# Nanobody mutations against an OB domain-containing protein from the DPANN group

Target sequence: MEEDVGEKQKMIRRAPAVSVRVKDIKENFGRVSFTGTIITKNPEISSIIVDDEAAKILVLINDEASFSALKEGQYVRTFGKVMGTGDEIEIIADFVQDFSKIDRELYKKVFY

Starting nanobody, numbered sequentially along the chain: EVQLVESGGGLVQAGGSLRLSCVASGIKSLSSSMAWYRQPPGNERDWVATITIVSIKYADSVKGRFTVSRDNAKNTLYLQMNSLEPEDTATYYCWDYSREIWGQGTLVTVSS

Predicted complex (target, then binder):
């Protein structure tokens, strides 16, 4: 049961995100993580578009402080919930990490 | 080729109503994050309303008079415009935040 009595707290609040490529994200994946470059920042809806060189995806960010700290061109790792259906999926971010200091080529070889 | 096509514009008397539609072609469905904008004659394009998975927002000038909605089965975004004023005269466009594309526009003229 998704709504077990008293079990919301014992569930893993930080459920492990599946590390994925953007093009492979599907509506039933739940929580995912992926890396890419912020190519657009949309203050009107507190969103960014993340591009991993193969595909792009819109990420909604509820936390205003986190959103304000992000910049176009920044390389980030996004953790979030997959929302939507079919080809119109979007991410609601749990959080976004600055990933600008990671060796991008080594990271791609390990996780992609 | 992905295109957004607005329709439903026309000439209407002040105080009247119109419903605009935005449909997508070349794709299975509209993105979850969409907006309506308008461009009055000789002026810049102004934001009207936005719908996302988490929120619906309106410009102050249209709040209470305009309602955005969507019908996912028909892959259509709507703008219901009530209590129209001459100042609402404009070409109305839909915008897809995820795909970063504009519609072709539909003209609304509100006469006194």
């Amino acid at each position: 049961m998704e709504e077990d009595v008293g079990e919301k707290q014992k569930m893993i609040r930080r459920a492990p995100a599946v590390s994925v490529r953007v093009k492979d994200i599907k509506e039933n994946f739940g929580r995912v993580s992926f890396t890419g470059t912020i190519i657009t920042k949309n203050p009107e809806i507190s969103s960014i578009i993340v591009d991993d060189e193969a595909a792009k995806i819109l990420v909604l960010i509820n936390d205003e402080a986190s959103f304000s700290a992000l910049k176009e061109g920044q390389y980030v790792r996004t953790f979030g919930k997959v929302m939507g259906t079919g080809d119109e999926i979007e991410i609601i971010a749990d959080f976004v990490q600055d990933f600008s200091k990671i060796d991008r080529e080594l990271y791609k070889k390990v996780f992609y | 080729e992905v295109q957004l096509v607005e329709s439903g514009g026309g000439l209407v008397q002040a105080g009247g109503s119109l419903r605009l539609s935005c449909v997508a072609s070349g794709i299975k469905s509209l993105s979850s994050s969409m907006a309506w904008y308008r461009q009055p004659p000789g002026n810049e394009r102004d934001w009207v309303a936005t719908i996302t998975i988490v929120s619906i927002k309106y410009a102050d000038s249209v709040k209470g008079r305009f309602t955005v909605s969507r019908d996912n089965a028909k892959n259509t975004l709507y703008l219901q415009m009530n209590s129209l004023e001459p100042e609402d005269t404009a070409t109305y466009y839909c915008w897809d935040y995820s795909r970063e594309i504009w519609g072709q526009g539909t003209l609304v003229t509100v006469s006194s």

All structures and binding effects described here are computed, not measured.

## 1. T50→I

Binder T50, in CDR2, packs against target I45. When T50→I is modeled, the complex is stabilized. Isoleucine keeps that contact, and binder K57 gains a hydrogen bond to the backbone of target E44. A fully nonpolar side chain probably suits I45 better than threonine does. The mutant becomes the parent sequence.

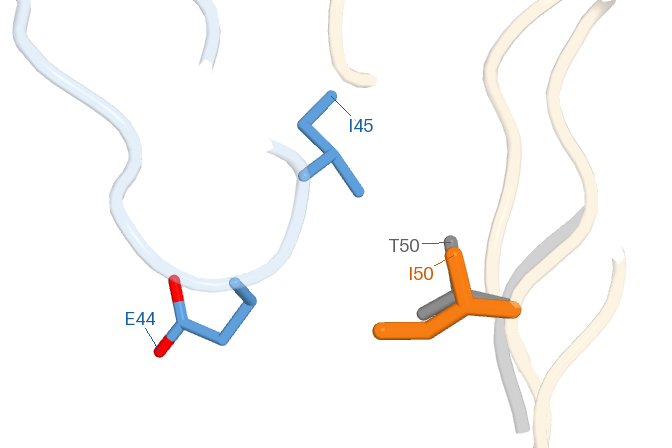
T50→I near target E44 and I45, with the old side chain gray, the new one orange and target residues blue. These views use one predicted model apiece and draw its polar contacts as dashes; the text goes by what most predictions agree on, which may be fewer bonds.

## 2. S33→T

Binder S33, in CDR1, hydrogen-bonds to target E90 through both backbone and side chain. The S33→T mutant is predicted to bind far less strongly. No reliable pose emerges. Threonine retains a hydroxyl, so its extra methyl may crowd the site. S33 stays.

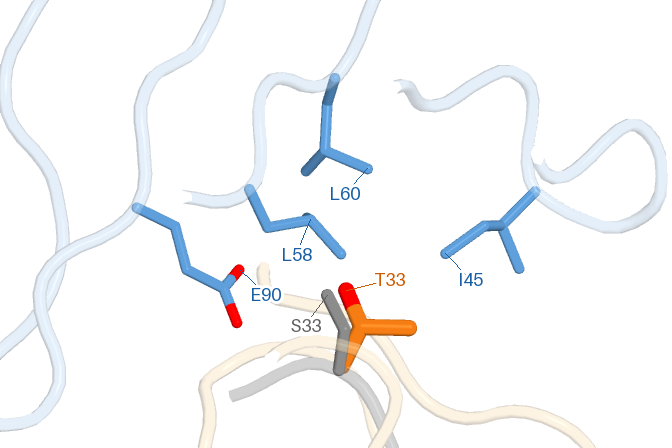
S33→T laid onto the parent's pose, with target I45, L58, L60 and E90.

## 3. L30→H and E100→W

Binder L30, in CDR1, only grazes target E88. E100, in CDR3, hydrogen-bonds to target T40, packs against I49 and forms a salt bridge with K56. This mutant's predicted grip is much looser than before.

H30 remains peripheral, while W100 lies against T40 and I49 without the hydrogen bond or salt bridge. Losing the charge pair is a plausible cause, but H30 may also contribute. Both mutations are dropped.

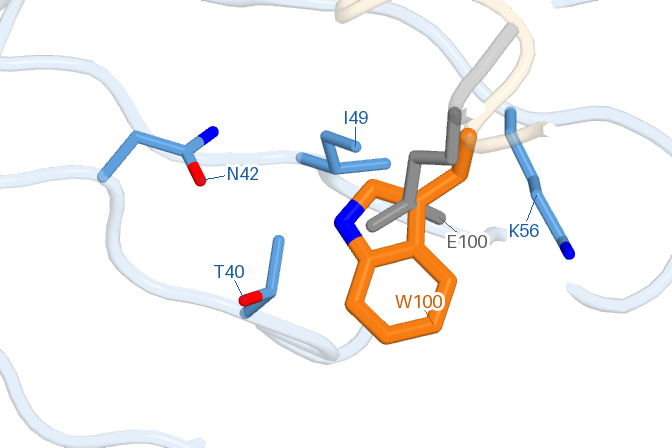
E100→W with target T40, N42, I49 and K56.

## 4. S32→G

Binder S32, in CDR1, hydrogen-bonds to target E90 through its backbone. S32→G makes little difference to predicted binding. Glycine preserves that bond, suggesting that the serine side chain adds little. The parent sequence is unchanged.

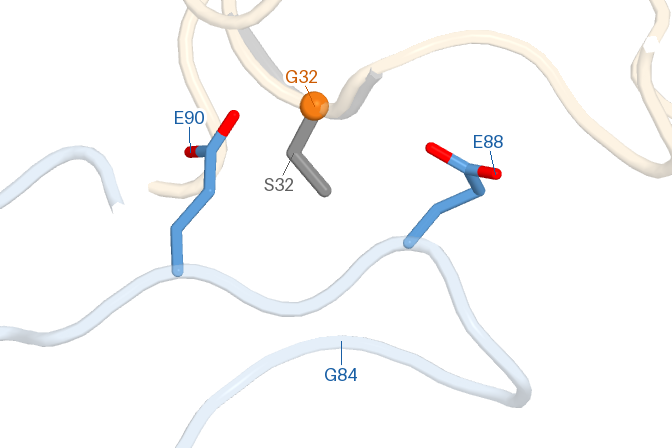
S32→G with target G84, E88 and E90.

## 5. S98→P

Binder S98, in CDR3, hydrogen-bonds to target E90. Modeling S98→P yields a more stable complex. Proline gives up the bond and packs against target L58 and E90, while binder V54 gains contact with target I92. The ring's nonpolar surface, and perhaps a stiffer loop, may outweigh the lost bond. P98 is carried forward.

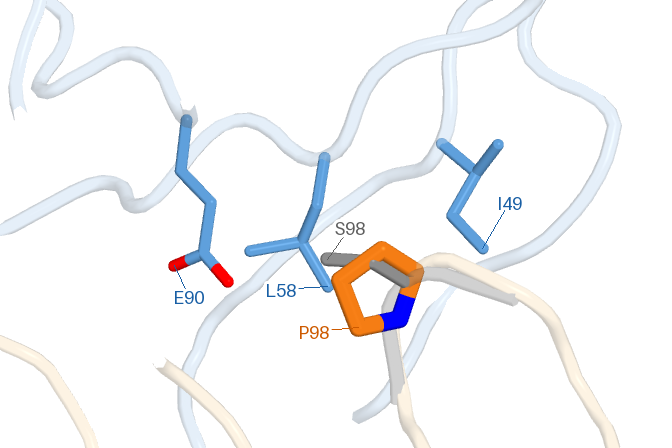
S98→P with target I49, L58 and E90.

## 6. P98→V and E100→D

Binder P98 rests on target L58 and E90, and E100 engages T40, I49 and K56. The double mutant is expected to bind much less strongly. Its placement on the target is uncertain. Valine lacks proline's backbone constraint, and aspartate may be too short to reach T40 and K56, but their effects cannot be separated. Neither is kept.

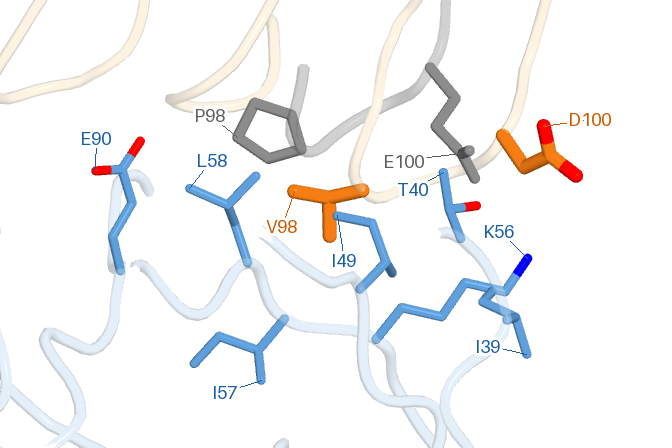
P98→V and E100→D with target I39, T40, I49, K56, I57, L58 and E90.

## 7. L30→F

Binder L30 makes only marginal contact with target E88. The L30→F mutant's computed grip is far looser than the parent's. There is no dependable pose, and so slight an original contact does not explain the loss. Leucine may help shape CDR1, and it is retained.

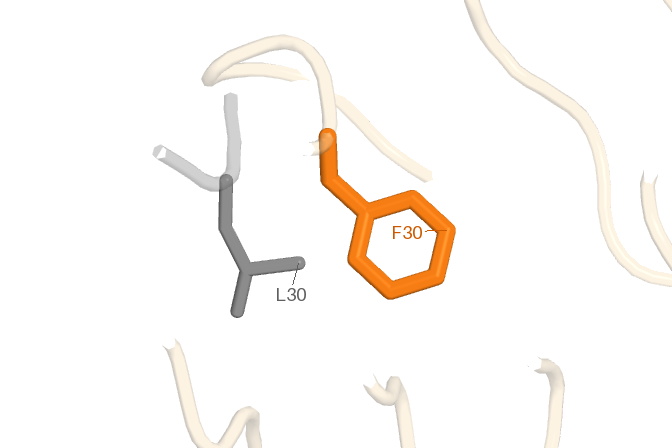
L30→F, with no target residue close enough to be drawn.

## 8. L30→Y

Tyrosine puts a hydroxyl-bearing ring in place of binder L30, at the fringe of target E88. L30→Y is predicted to impair binding severely. The pose is again unresolved. Histidine, phenylalanine and tyrosine all appear in poorly performing mutants, hinting that this part of the loop accommodates rings badly. L30 stays.

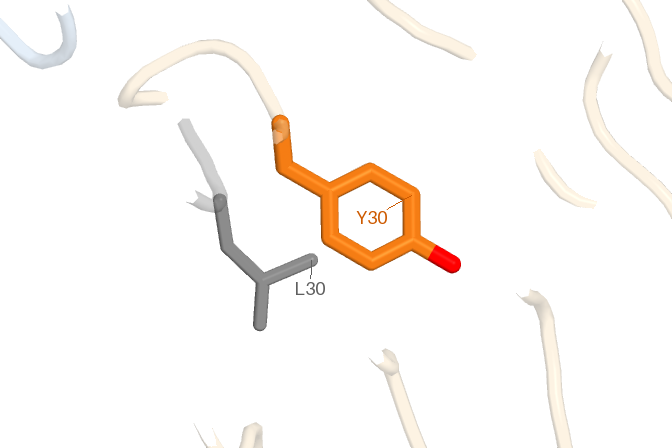
L30→Y, with no target residue within drawing range.

## 9. Y97→W

Binder Y97, in CDR3, packs against target N42, E44, I45 and L58 and hydrogen-bonds to E44. When Y97→W is modeled, the complex is strongly destabilized. The mutant cannot be placed with confidence. The larger indole lacks tyrosine's hydroxyl and may fit this site poorly. Y97 remains.

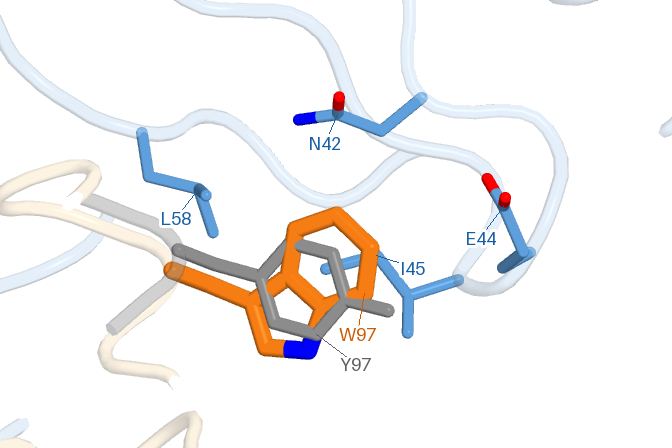
Y97→W with target N42, E44, I45 and L58.

## 10. S33→G and I50→L

Binder S33 hydrogen-bonds to target E90, and I50 packs against E44 and I45. This mutant is predicted to bind far more weakly. No trustworthy pose is found. Glycine removes the hydroxyl that bonds to E90, and leucine shifts the branch point beside I45; either could be responsible. Both are discarded.

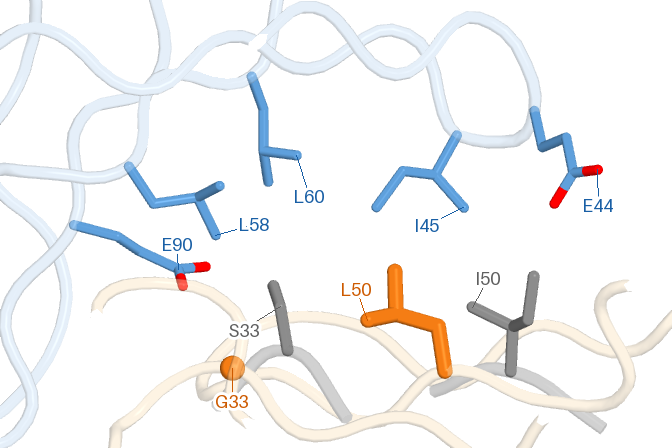
S33→G and I50→L with target E44, I45, L58, L60 and E90.

## 11. S32→Y and R99→K

Binder S32 makes a backbone hydrogen bond to target E90, and R99, in CDR3, forms a salt bridge with E88. The mutant's predicted grip is tighter than before.

Y32 keeps the backbone bond, packs against target G84 and E88, and hydrogen-bonds to T85. K99 preserves the salt bridge, and binder S29 gains a hydrogen bond to E88. Tyrosine's reach into this target loop is a plausible explanation, although neither mutation is tested alone. Both enter the parent sequence.

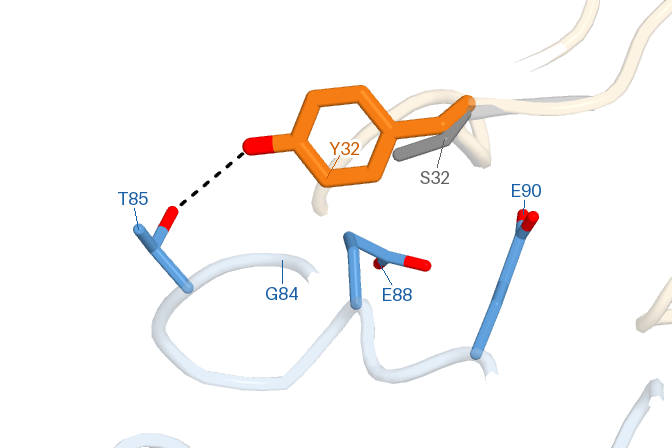
S32→Y with target G84, T85, E88 and E90.

## 12. Y97→N

Binder Y97 now lies against target N42, E44 and I45 and hydrogen-bonds to E44. Y97→N greatly impairs computed binding. Asparagine touches target I45 and L58 and hydrogen-bonds to S47, but loses N42 and E44, while binder P98 stops packing against E90. The new bond apparently cannot replace the ring and its hydroxyl. Y97 is kept.

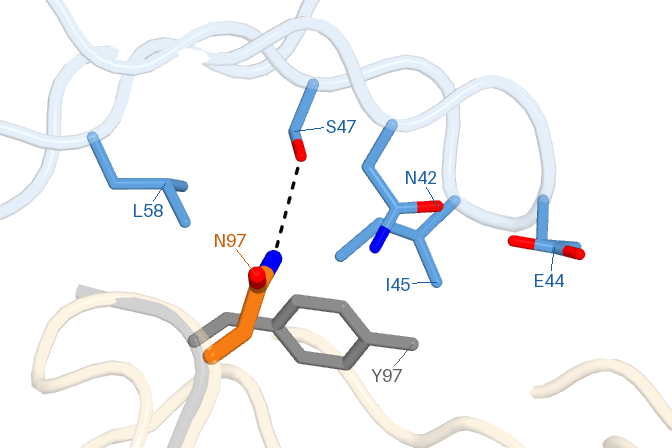
Y97→N with target N42, E44, I45, S47 and L58.

## 13. S31→N

Binder S31, in CDR1, hydrogen-bonds to target E88. With S31→N, the modeled complex is destabilized. Asparagine keeps the bond, and binder S33 and I53 gain packing against target L58 and I92, respectively. However, binder S29 loses its contacts with E88, and Y32 its bond to T85. The larger side chain seems to unsettle its neighbors, so S31 stays.

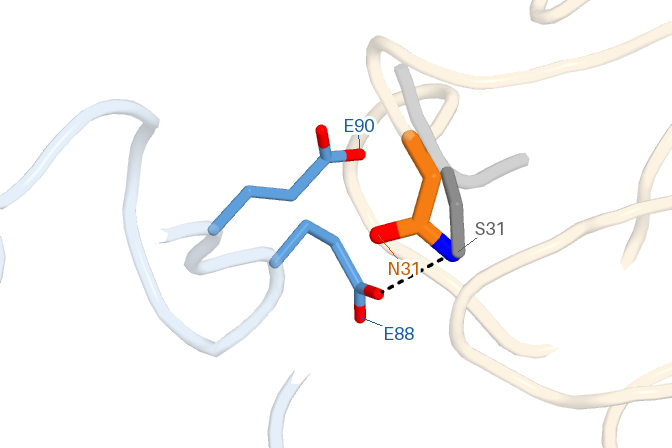
S31→N with target E88 and E90.

## 14. S29→T and Y97→A

Binder S29, in CDR1, packs against and hydrogen-bonds to target E88, while Y97 engages N42, E44 and I45. The double mutant is predicted to bind less strongly.

T29 keeps only the hydrogen bond, and A97 merely brushes target I45, I49 and L58. Binder Y37 loses its bond to target E44, and T52 its packing against I45. Removing the ring likely loosens this patch, though the share due to T29 is unknown. Neither mutation is adopted.

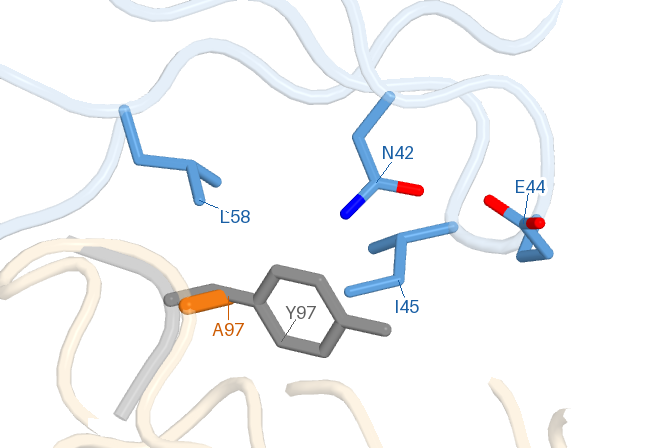
Y97→A with target N42, E44, I45 and L58.

## 15. I53→L

Binder I53, in CDR2, packs against target M83 and E90. The I53→L mutant's expected grip is about as tight as before. Leucine keeps both contacts and adds target L60, while binder S33 picks up L58. This largely nonpolar patch seems to accept either isomer, and the extra contacts bring no evident benefit. I53 remains.

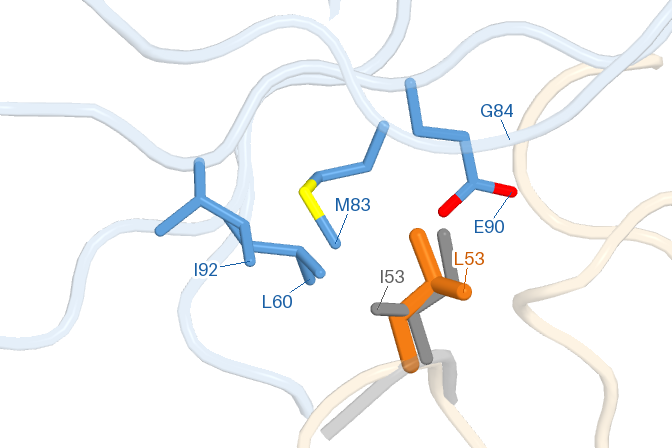
I53→L with target L60, M83, G84, E90 and I92.

## 16. V54→R and Y97→T

Binder V54, in CDR2, rests on target I92, and Y97 contacts N42, E44 and I45. Together, V54→R and Y97→T are expected to impair binding sharply.

R54 packs against target L60 and I92 and hydrogen-bonds to N62. T97 only skims N42, I45, I49 and L58, and binder Y37 again loses its bond to E44. The result fits a preference for tyrosine at 97, but leaves arginine's own effect open. Both mutations are dropped.

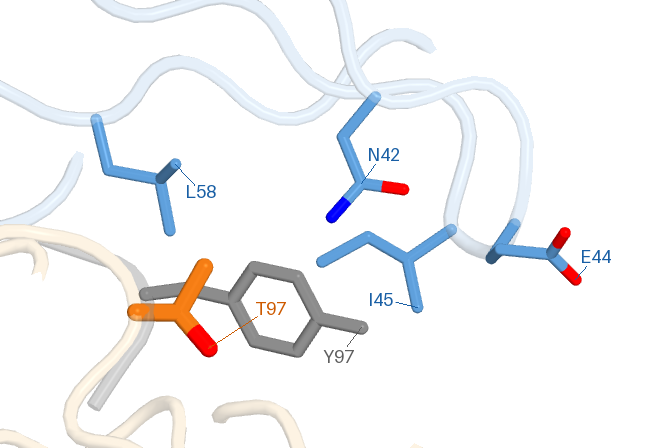
Y97→T with target N42, E44, I45 and L58.

## Final design

The best design is mutant 11, which carries S32→Y, T50→I, S98→P and R99→K. It has a confidently modeled interface and is predicted to bind far better than the starting nanobody.

Final sequence: EVQLVESGGGLVQAGGSLRLSCVASGIKSLSYSMAWYRQPPGNERDWVAIITIVSIKYADSVKGRFTVSRDNAKNTLYLQMNSLEPEDTATYYCWDYPKEIWGQGTLVTVSS

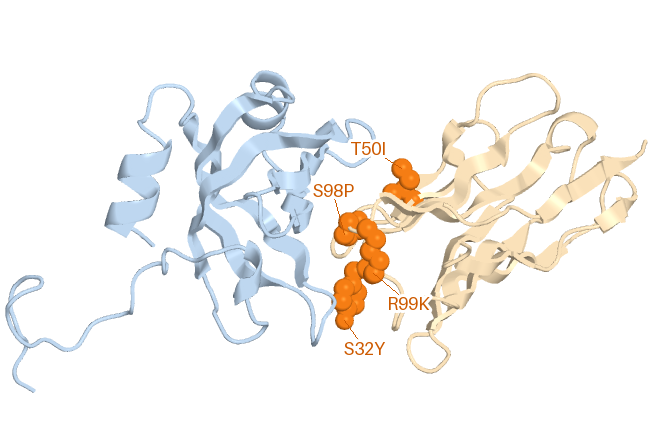
The final complex, with the target pale blue, the binder pale orange and side chains that differ from the start as orange spheres.

## What the target wants

Around target E44 and I45, the predictions favor nonpolar isoleucine at binder position 50 and tyrosine at 97, which combines ring packing with a hydrogen bond. The binder's framework residues Y37 and W47 also engage E44. Nonpolar contacts suit the target's strands: proline at binder 98 against L58, isoleucine or leucine at 53 against M83, and valine at 54 against I92.

The target's acidic D87, E88 and E90 are met by hydrogen-bond donors and positive charges. The favored binder has small serines at 29, 31 and 33, lysines at 28 and 99, and a tyrosine at 32 that reaches target G84 and T85. Target K56 pairs with glutamate at binder 100.

The predictions argue against replacing binder Y97, enlarging S31 or S33, or putting a ring at 30, despite its slight contact with the target. They also favor retaining E100, although its replacements are tested only alongside other mutations.